# A nanobody against an oily, lysine-edged helical patch

A surface that mixes hydrocarbon with charge poses a chemical problem: a binder has to cover the nonpolar side chains without stranding the polar ones beside them. The site here, on a response regulator from a two-component signalling system of Algoriphagus marincola, is such a surface. A helical stretch displays phenylalanines and leucines among lysines and a histidine, and a nearby loop adds proline and more leucine.

The target sequence: MTEKQIHTVVVDDDKHYLFLHEFLIKKSNLCQDPVSLISGELAKDYLKKNYQTDQQFLIFLDIYMPNLDGWAVLDFIESSFKTLNIKVILVSSSVNKDDKAKSKEYASVIDYVEKPLLMSHLKDLQKQLF

The starting nanobody: QVQLVESGGGLVQAGGSLRLSCAASGATSNMIMMTWFRQAPGKEREFVAAVIVEDGSTTYLPSVKGRFTISRDNAKNTVYLQMSSLKPEDTAVYYCGGIAADGRNPGGYYTYWGQGTQVTVSS

Backbone model:
Amino acid sequence: MTEKQIHTVVVDDDKHYLFLHEFLIKKSNLCQDPVSLISGELAKDYLKKNYQTDQQFLIFLDIYMPNLDGWAVLDFIESSFKTLNIKVILVSSSVNKDDKAKSKEYASVIDYVEKPLLMSHLKDLQKQLF
Amino acid sequence: QVQLVESGGGLVQAGGSLRLSCAASGATSNMIMMTWFRQAPGKEREFVAAVIVEDGSTTYLPSVKGRFTISRDNAKNTVYLQMSSLKPEDTAVYYCGGIAADGRNPGGYYTYWGQGTQVTVSS
Repeated sequence: MTEKQIHTVVVDDDKHYLFLHEFLIKKSNLCQDPVSLISGELAKDYLKKNYQTDQQFLIFLDIYMPNLDGWAVLDFIESSFKTLNIKVILVSSSVNKDDKAKSKEYASVIDYVEKPLLMSHLKDLQKQLF
Repeated sequence: QVQLVESGGGLVQAGGSLRLSCAASGATSNMIMMTWFRQAPGKEREFVAAVIVEDGSTTYLPSVKGRFTISRDNAKNTVYLQMSSLKPEDTAVYYCGGIAADGRNPGGYYTYWGQGTQVTVSS
């Protein structure tokens, strides 16, 4: 293989946004086979099973989910994986200053955005990461 | 602006079938995704099915997968929900919705909803 793909994961309990974001990620050429997960629990299980230190992970992570929210998933990521080859983009239906400030406390978080994701942002991200 | 009108609801016996229609009009060239939701009395609105306009890909609520089929007629700007093997639990108001690109705010999106059509499944 001439280039390794970044493992792109979308996590959102709202199937409406999950499906839309999966499509937009493919259309932007960021990833052709994103993994779509409908809960924070599934995100934890996916990372436990699939995390490898020699792979790159890009995660679009919804903040407000029932049971295991995005903050809890972030806590899990940063306590469980010592090598920071995981990059997280936090997504929210409503952005606010307190959540933005909290997001900066996490080393894995590279951005905090309002959903739905924007095609222009995904294309810019594709250029910056690849 | 996009406007959505649902039709095809009604009363049907358990095990029966209905076909719902959602006709889109207005600025329909900006449509990205069309969706069916439902809301039963005293319950929260529930996602049922969606179709991506560009490539026709679909997704379904697990409890309706295999019984309901979403499809789209591009020429008529109409989305359908074919419902079969209906159960009393499928009784709800069914809403058509969608996401469209906002032509006034490049890179933005906005959501549309119809007024709903009642589906009642009797035992």

Residues are numbered sequentially along each chain, with no antibody numbering scheme. Every structure and outcome below comes from computation, and none from measurement.

At the start, the nanobody's CDR2 loop covers the target's Phe19 and Phe23, and its Glu54 forms a salt bridge with the target's Lys27. Framework and CDR1 residues surround the target's His16, while CDR3 reaches Leu20, Pro116 and Leu118. Each mutant is compared with the parent, meaning the best design so far.

## T35H

With T35H, predicted affinity is much lower. In the parent, Thr35 of CDR1 rests against the target's His16 and hydrogen-bonds to it. The mutant has no reliable docked structure, so its contacts are unknown, but a likely explanation is that an imidazole ring needs more room than the compact threonine.

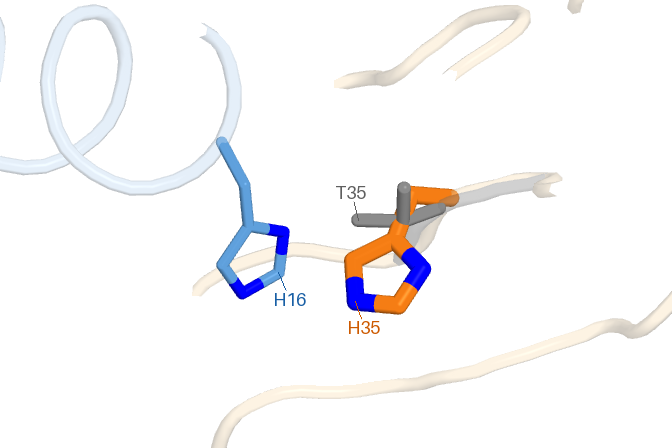
T35H overlaid on the parent's pose near His16, with the old side chain in gray, the new one in orange and target residues in blue. Dashes in these pictures mark polar contacts in a single prediction; a bond that most other predictions lack is treated as absent in the text.

## D55E

The modelled interaction gets far weaker with D55E. Asp55 in CDR2 lies against the target's Phe23, and glutamate carries the same charge one methylene farther out. No dependable pose emerges, which suggests that this spot tolerates extra length poorly.

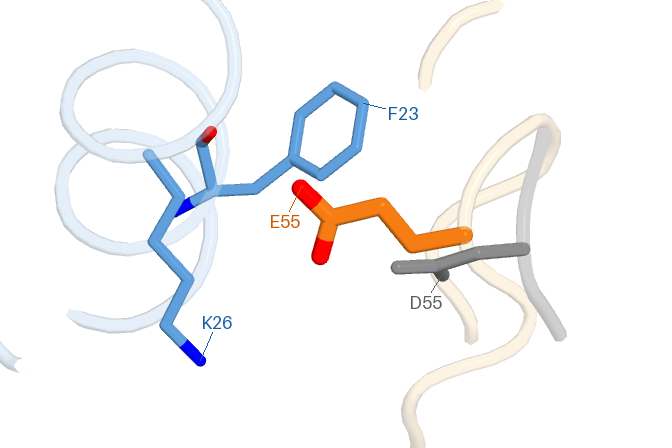
D55E overlaid on the parent's pose, with the target's Phe23 and Lys26.

## S57R

S57R leaves predicted affinity essentially unchanged. Ser57 in CDR2 only grazes the target's Phe19, and the arginine brings a positive charge close to the target's Lys26. Any repulsion appears to be mild or offset by something else. The starting design remains the parent.

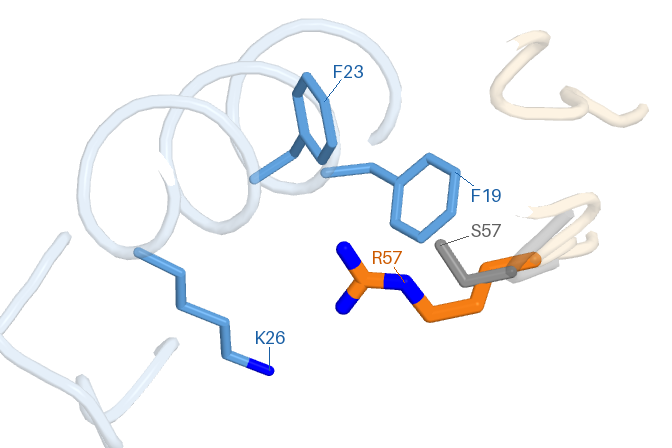
S57R beside the target's Phe19, Phe23 and Lys26.

## I32T/G107A/Y109F

The combination I32T/G107A/Y109F is computed to be highly unfavorable. In the parent, Ile32 of CDR1 brushes the target's Leu20 and Phe23. In CDR3, Gly107 skims the target's Leu118, and Tyr109 sits on Pro116 and Leu118. The mutant makes one side chain more polar, restricts a flexible glycine position and removes a hydroxyl. It cannot be placed with confidence, and the three effects cannot be separated.

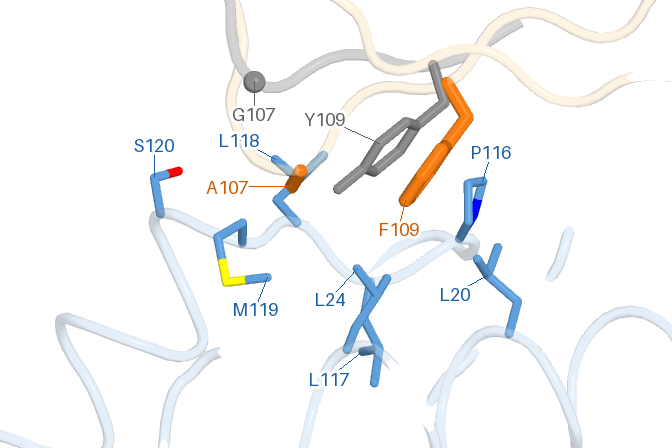
G107A and Y109F overlaid on the parent's pose, near target residues including Pro116, Leu118 and Ser120.

## T58D

Predicted affinity drops sharply with T58D. Thr58 in CDR2 makes only glancing contact with the target's Phe19, too little to explain why the mutant has no settled pose. Threonine's branched side chain suits extended backbone, so it may help hold its neighbors in position.

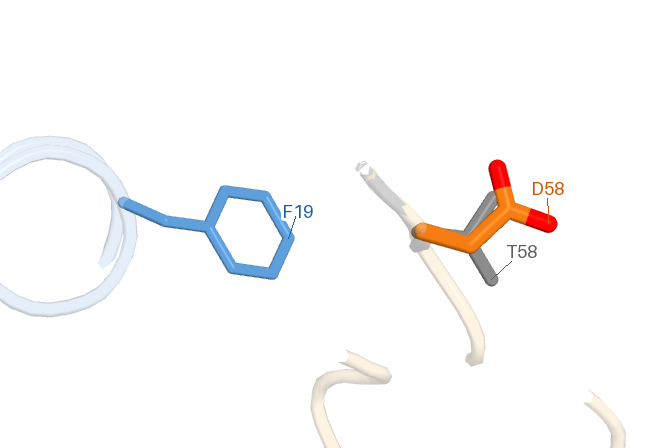
T58D overlaid on the parent's pose beside the target's Phe19.

## S57R/I99L/G107D

With S57R/I99L/G107D, the modelled interaction gets stronger. The binder's Arg57 now lies against the target's Phe19, though it is still near the positive Lys26. In CDR3, Ile99 touched the target's His16 and Leu20, whereas Leu99 keeps only Leu20. Asp107 turns glycine's faint contact with the target's Leu118 into a firmer one and adds a hydrogen bond to Ser120. Elsewhere, the binder's Thr35 loses its hydrogen bond to His16.

A carboxylate is a good partner for a serine hydroxyl, so the new bond is a plausible contributor. Still, S57R alone was neutral and the other two mutations are not tested singly, so the gain belongs to the set. This mutant becomes the parent.

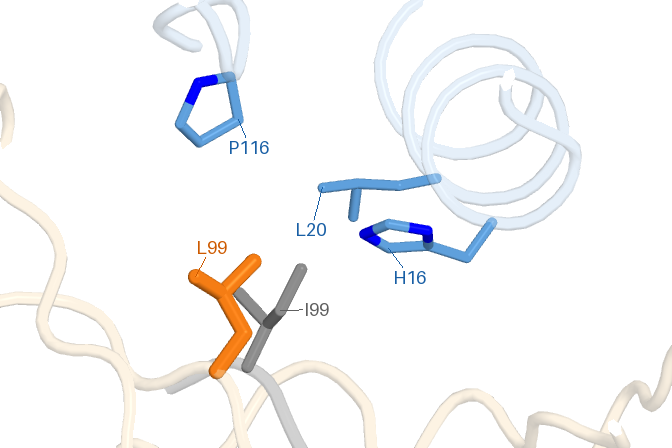
I99L with the target's His16, Leu20 and Pro116.

## Y109F

Y109F on its own is computed to be unfavorable. In the new parent, Tyr109 spreads across the target's Pro116, Leu117 and Leu118 and hydrogen-bonds to the backbone of Leu117. Phenylalanine has no hydroxyl for that bond, and its ring contacts the target's Leu24 instead. The hydroxyl seems to help fix the ring against the loop.

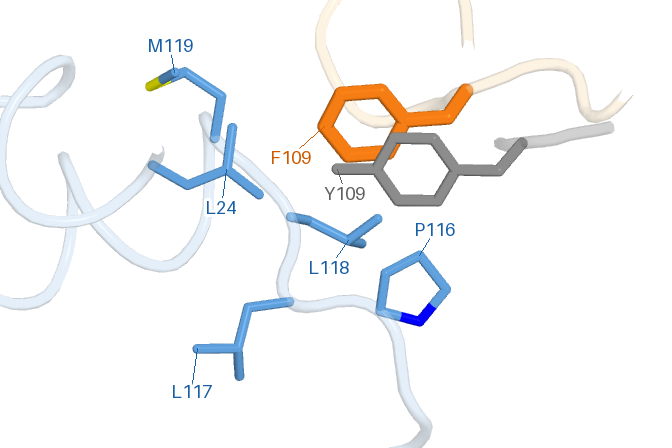
Y109F with the target's Leu24 and the stretch from Pro116 to Met119.

## A50W

A50W makes the modelled interaction much weaker. Ala50 in CDR2 sits directly against the target's Phe19. Tryptophan can pair well with another aromatic ring, but it needs far more space than a methyl group. The mutant yields no trustworthy pose, probably because the indole crowds the space that Phe19 occupies.

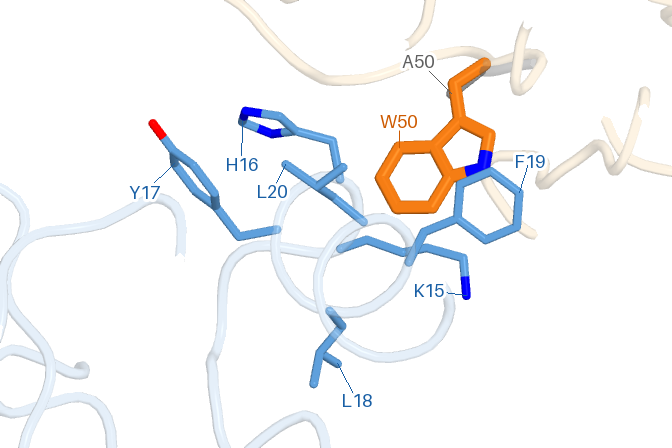
A50W overlaid on the parent's pose, with target residues Lys15 through Leu20.

## D102G

Predicted affinity is higher with D102G. Neither aspartate nor glycine at this CDR3 position makes a lasting contact with the target, so contacts do not explain the gain. Removing a charge or allowing new backbone angles might help the loop settle. The mutation is carried forward in the new parent.

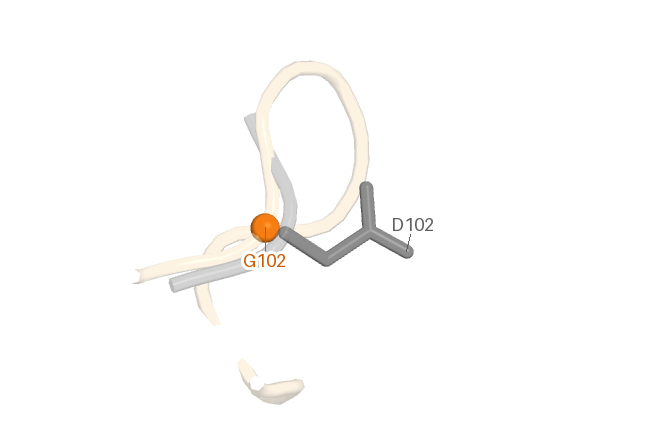
D102G, with no target residue close enough to be drawn.

## R57D

R57D is computed to be strongly unfavorable. The parent's Arg57 covers part of the target's Phe19 and sits near Lys26, so charge alone would argue for an acid here. Yet the aspartate mutant has no convincing pose. Arginine's contact with the ring may matter more than the neighboring like charge.

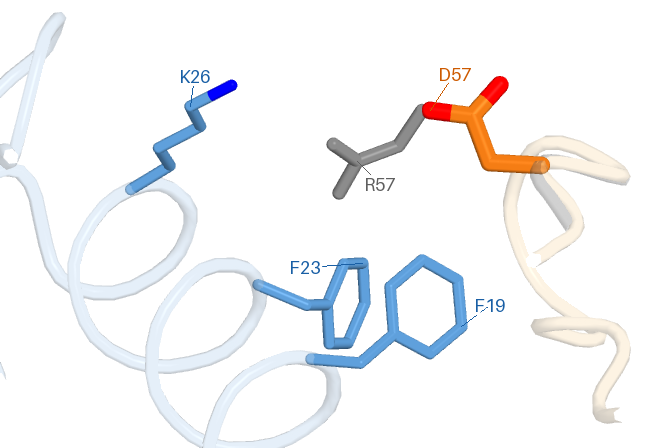
R57D overlaid on the parent's pose, with the target's Phe19, Phe23 and Lys26.

## R57I

With R57I, predicted affinity falls a long way. Isoleucine removes the charge near the target's Lys26 and offers hydrocarbon to Phe19, but no reliable complex results. Nonpolar character is apparently not enough, and a short, branched side chain may be unable to follow arginine's path along the ring.

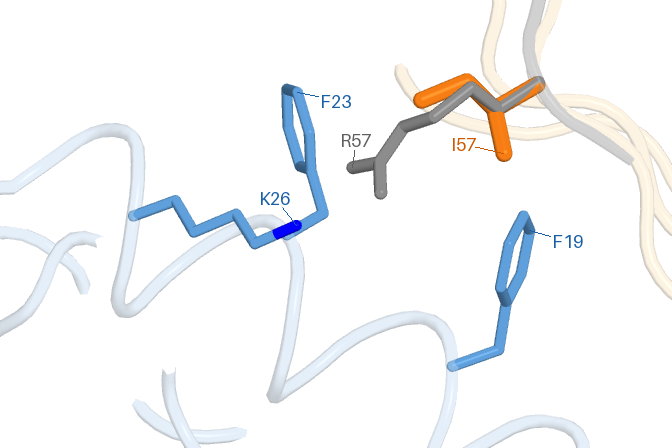
R57I overlaid on the parent's pose near the target's Phe19, Phe23 and Lys26.

## T58Y/D107R/Y109R

The modelled interaction gets far weaker with T58Y/D107R/Y109R. A bulky ring replaces the binder's Thr58 at the edge of the target's Phe19. Two arginines replace Asp107, which hydrogen-bonds to the target's Ser120, and Tyr109, which bonds to the Leu117 backbone. Putting two positive charges by a largely nonpolar loop is plausibly costly, but the pose is uncertain and no single mutation can be blamed.

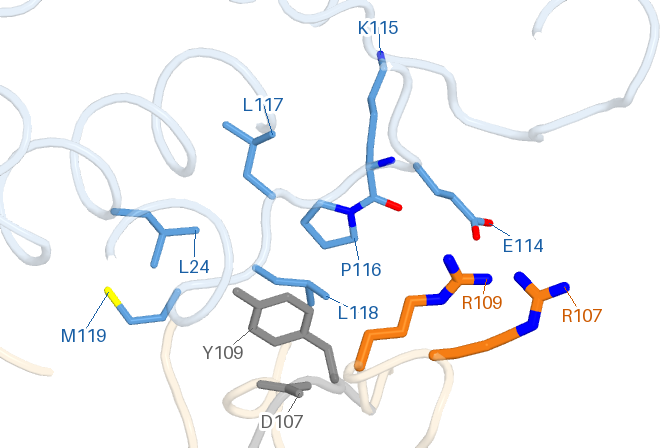
D107R and Y109R overlaid on the parent's pose, with target residues including Lys115, Pro116, Leu117 and Leu118.

## R57G

R57G gives a much lower predicted affinity. Glycine leaves no side chain to meet the target's Phe19 and loosens the CDR2 backbone, and the mutant does not dock with confidence. Three very different replacements have now lost to arginine in this parent. Serine did about as well as arginine in the starting design, so the preference may depend on the other mutations present.

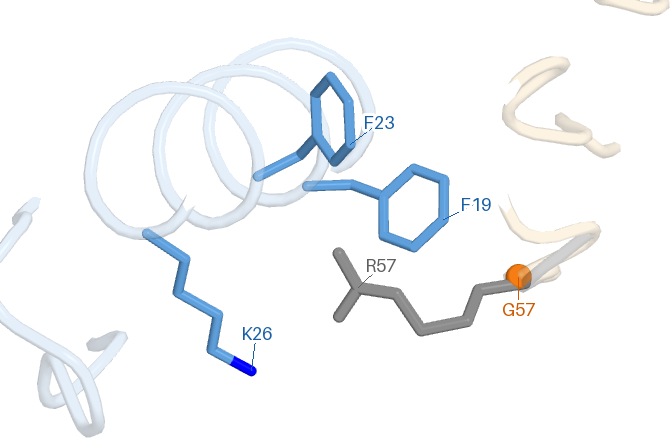
R57G overlaid on the parent's pose, alongside the target's Phe19, Phe23 and Lys26.

## D55N

D55N is computed to be favorable. By this stage the binder's Asp55 only brushes the target's Phe23, and Asn55 does the same, so no new contact accounts for the change. Asparagine keeps aspartate's size while dropping its charge, which may be easier to accommodate beside an aromatic ring. Taken with D55E, this suggests a preference for a short, neutral side chain. The mutant becomes the parent.

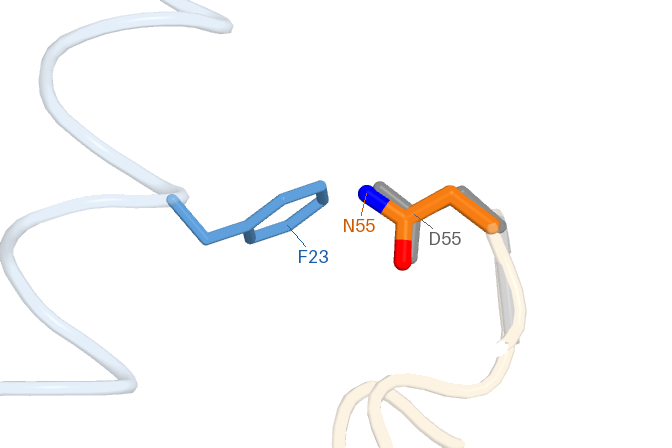
D55N beside the target's Phe23.

## I52Q

I52Q greatly weakens the modelled interaction. Ile52 in CDR2 touches both Phe19 and Phe23 on the target, which lie about one helical turn apart. The glutamine mutant has no dependable pose. Its flexible side chain and polar amide are probably a poor substitute for compact hydrocarbon between two rings.

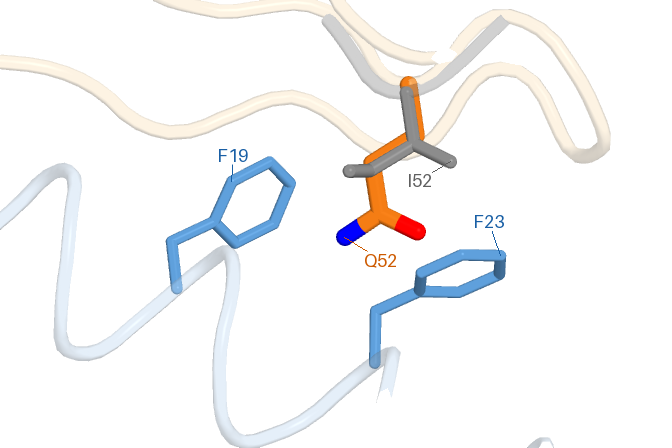
I52Q overlaid on the parent's pose, with the target's Phe19 and Phe23.

## Y109F with Asn55 and Gly102 in place

In this parent, Y109F again gives a lower predicted affinity. This time the phenylalanine stays on the target's Pro116 and Leu118, but it loses tyrosine's contact with Leu117 and the backbone hydrogen bond. Two backgrounds now give the same result with different ring contacts, which strengthens the case that the hydroxyl matters.

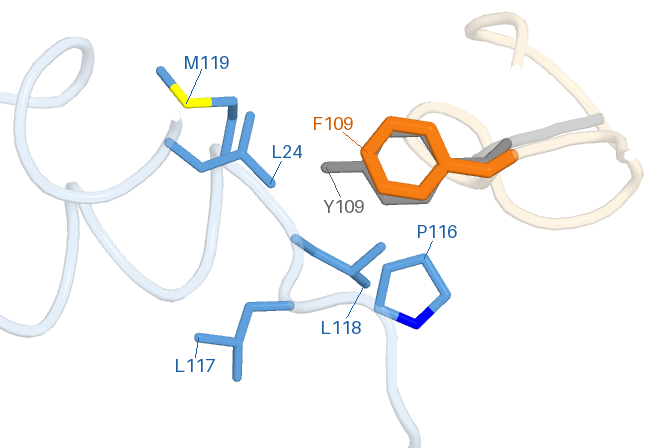
Y109F near the target's Leu24, Pro116, Leu117, Leu118 and Met119.

## N55Q/R57S/Y109F

Predicted affinity is far lower for N55Q/R57S/Y109F. The mutations lengthen the side chain beside the target's Phe23, shorten the one on Phe19 and remove the hydroxyl that bonds to Leu117. No reliable pose is found. Y109F alone costs less in the same parent, so one or both CDR2 mutations probably add to the loss.

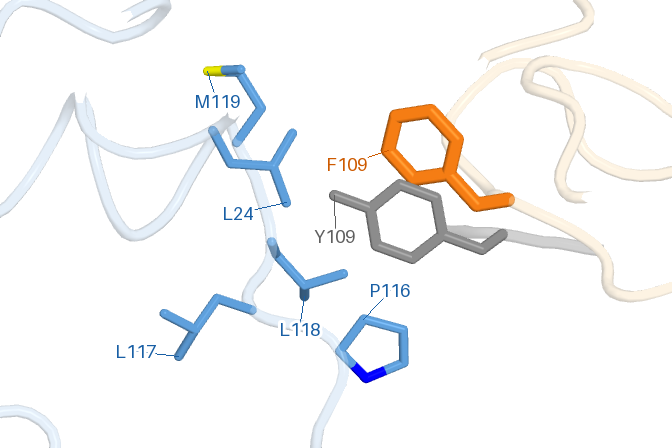
Y109F from the triple mutant overlaid on the parent's pose, with the target's Leu24 and Pro116 through Met119.

## T58L/T59K/G108R

T58L/T59K/G108R is computed to be very unfavorable. In the parent, Thr59 of CDR2 rests on the target's Phe19 and Thr58 just reaches it, while Gly108 of CDR3 grazes Leu118. All three side chains grow, and two become positive against a site already bordered by lysines. Crowding or repulsion could be responsible, but without a credible pose or single mutants the cause stays open.

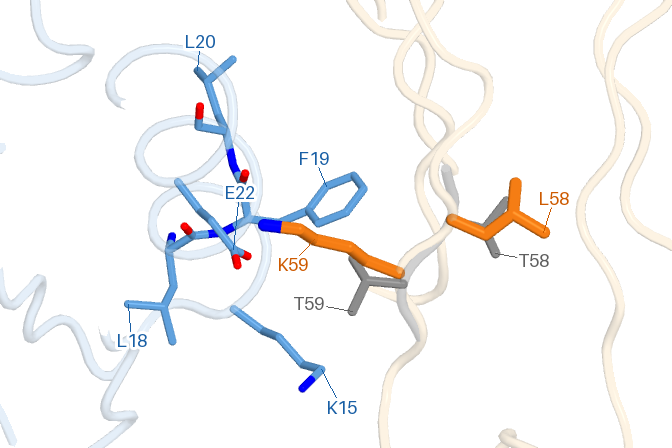
T58L and T59K overlaid on the parent's pose, with target residues including Lys15, Phe19 and Glu22.

## The resulting design

The best design overall carries D55N/S57R/I99L/D102G/G107D. Its predicted affinity is much higher than that of the starting nanobody, and its interface is modelled with confidence.

The final sequence: QVQLVESGGGLVQAGGSLRLSCAASGATSNMIMMTWFRQAPGKEREFVAAVIVENGRTTYLPSVKGRFTISRDNAKNTVYLQMSSLKPEDTAVYYCGGLAAGGRNPDGYYTYWGQGTQVTVSS

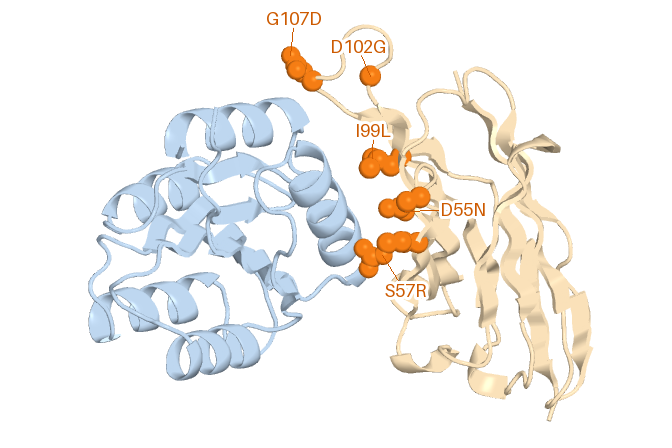
The whole final complex, with the target in pale blue, the binder in pale orange and side chains that differ from the start as orange spheres.

## What this target wants from a binder

The predictions favor close, mostly nonpolar coverage of the target's Phe19, Leu20 and Phe23. The binder's Ile52 spans both rings, Met33 meets Phe19 and Leu20, Ile32 meets Phe23, and Leu99 meets Leu20. Phe19 is further enclosed by a small Ala50, by Thr59 and by a long Arg57, which is preferred in the later designs despite the nearby Lys26. The framework's Phe37 and Phe47 cover the target's His16.

Around that core, the models favor precisely placed polar groups. On the binder, Tyr109 provides both a ring for the target's Pro116 to Leu118 loop and a hydrogen bond to its backbone. Asp107 bonds to the target's Ser120, and Glu54 pairs with its Lys27, though neither is tested alone. A short, neutral asparagine suits binder position 55, and glycine suits position 102 for reasons the contacts do not reveal.

The predictions argue against extra bulk at binder positions 35 and 50, a longer side chain at 55, a polar amide at 52, and loss of the Tyr109 hydroxyl. They also favor keeping Thr58 and Arg57 over the alternatives tried, even where a swap looks attractive on charge alone.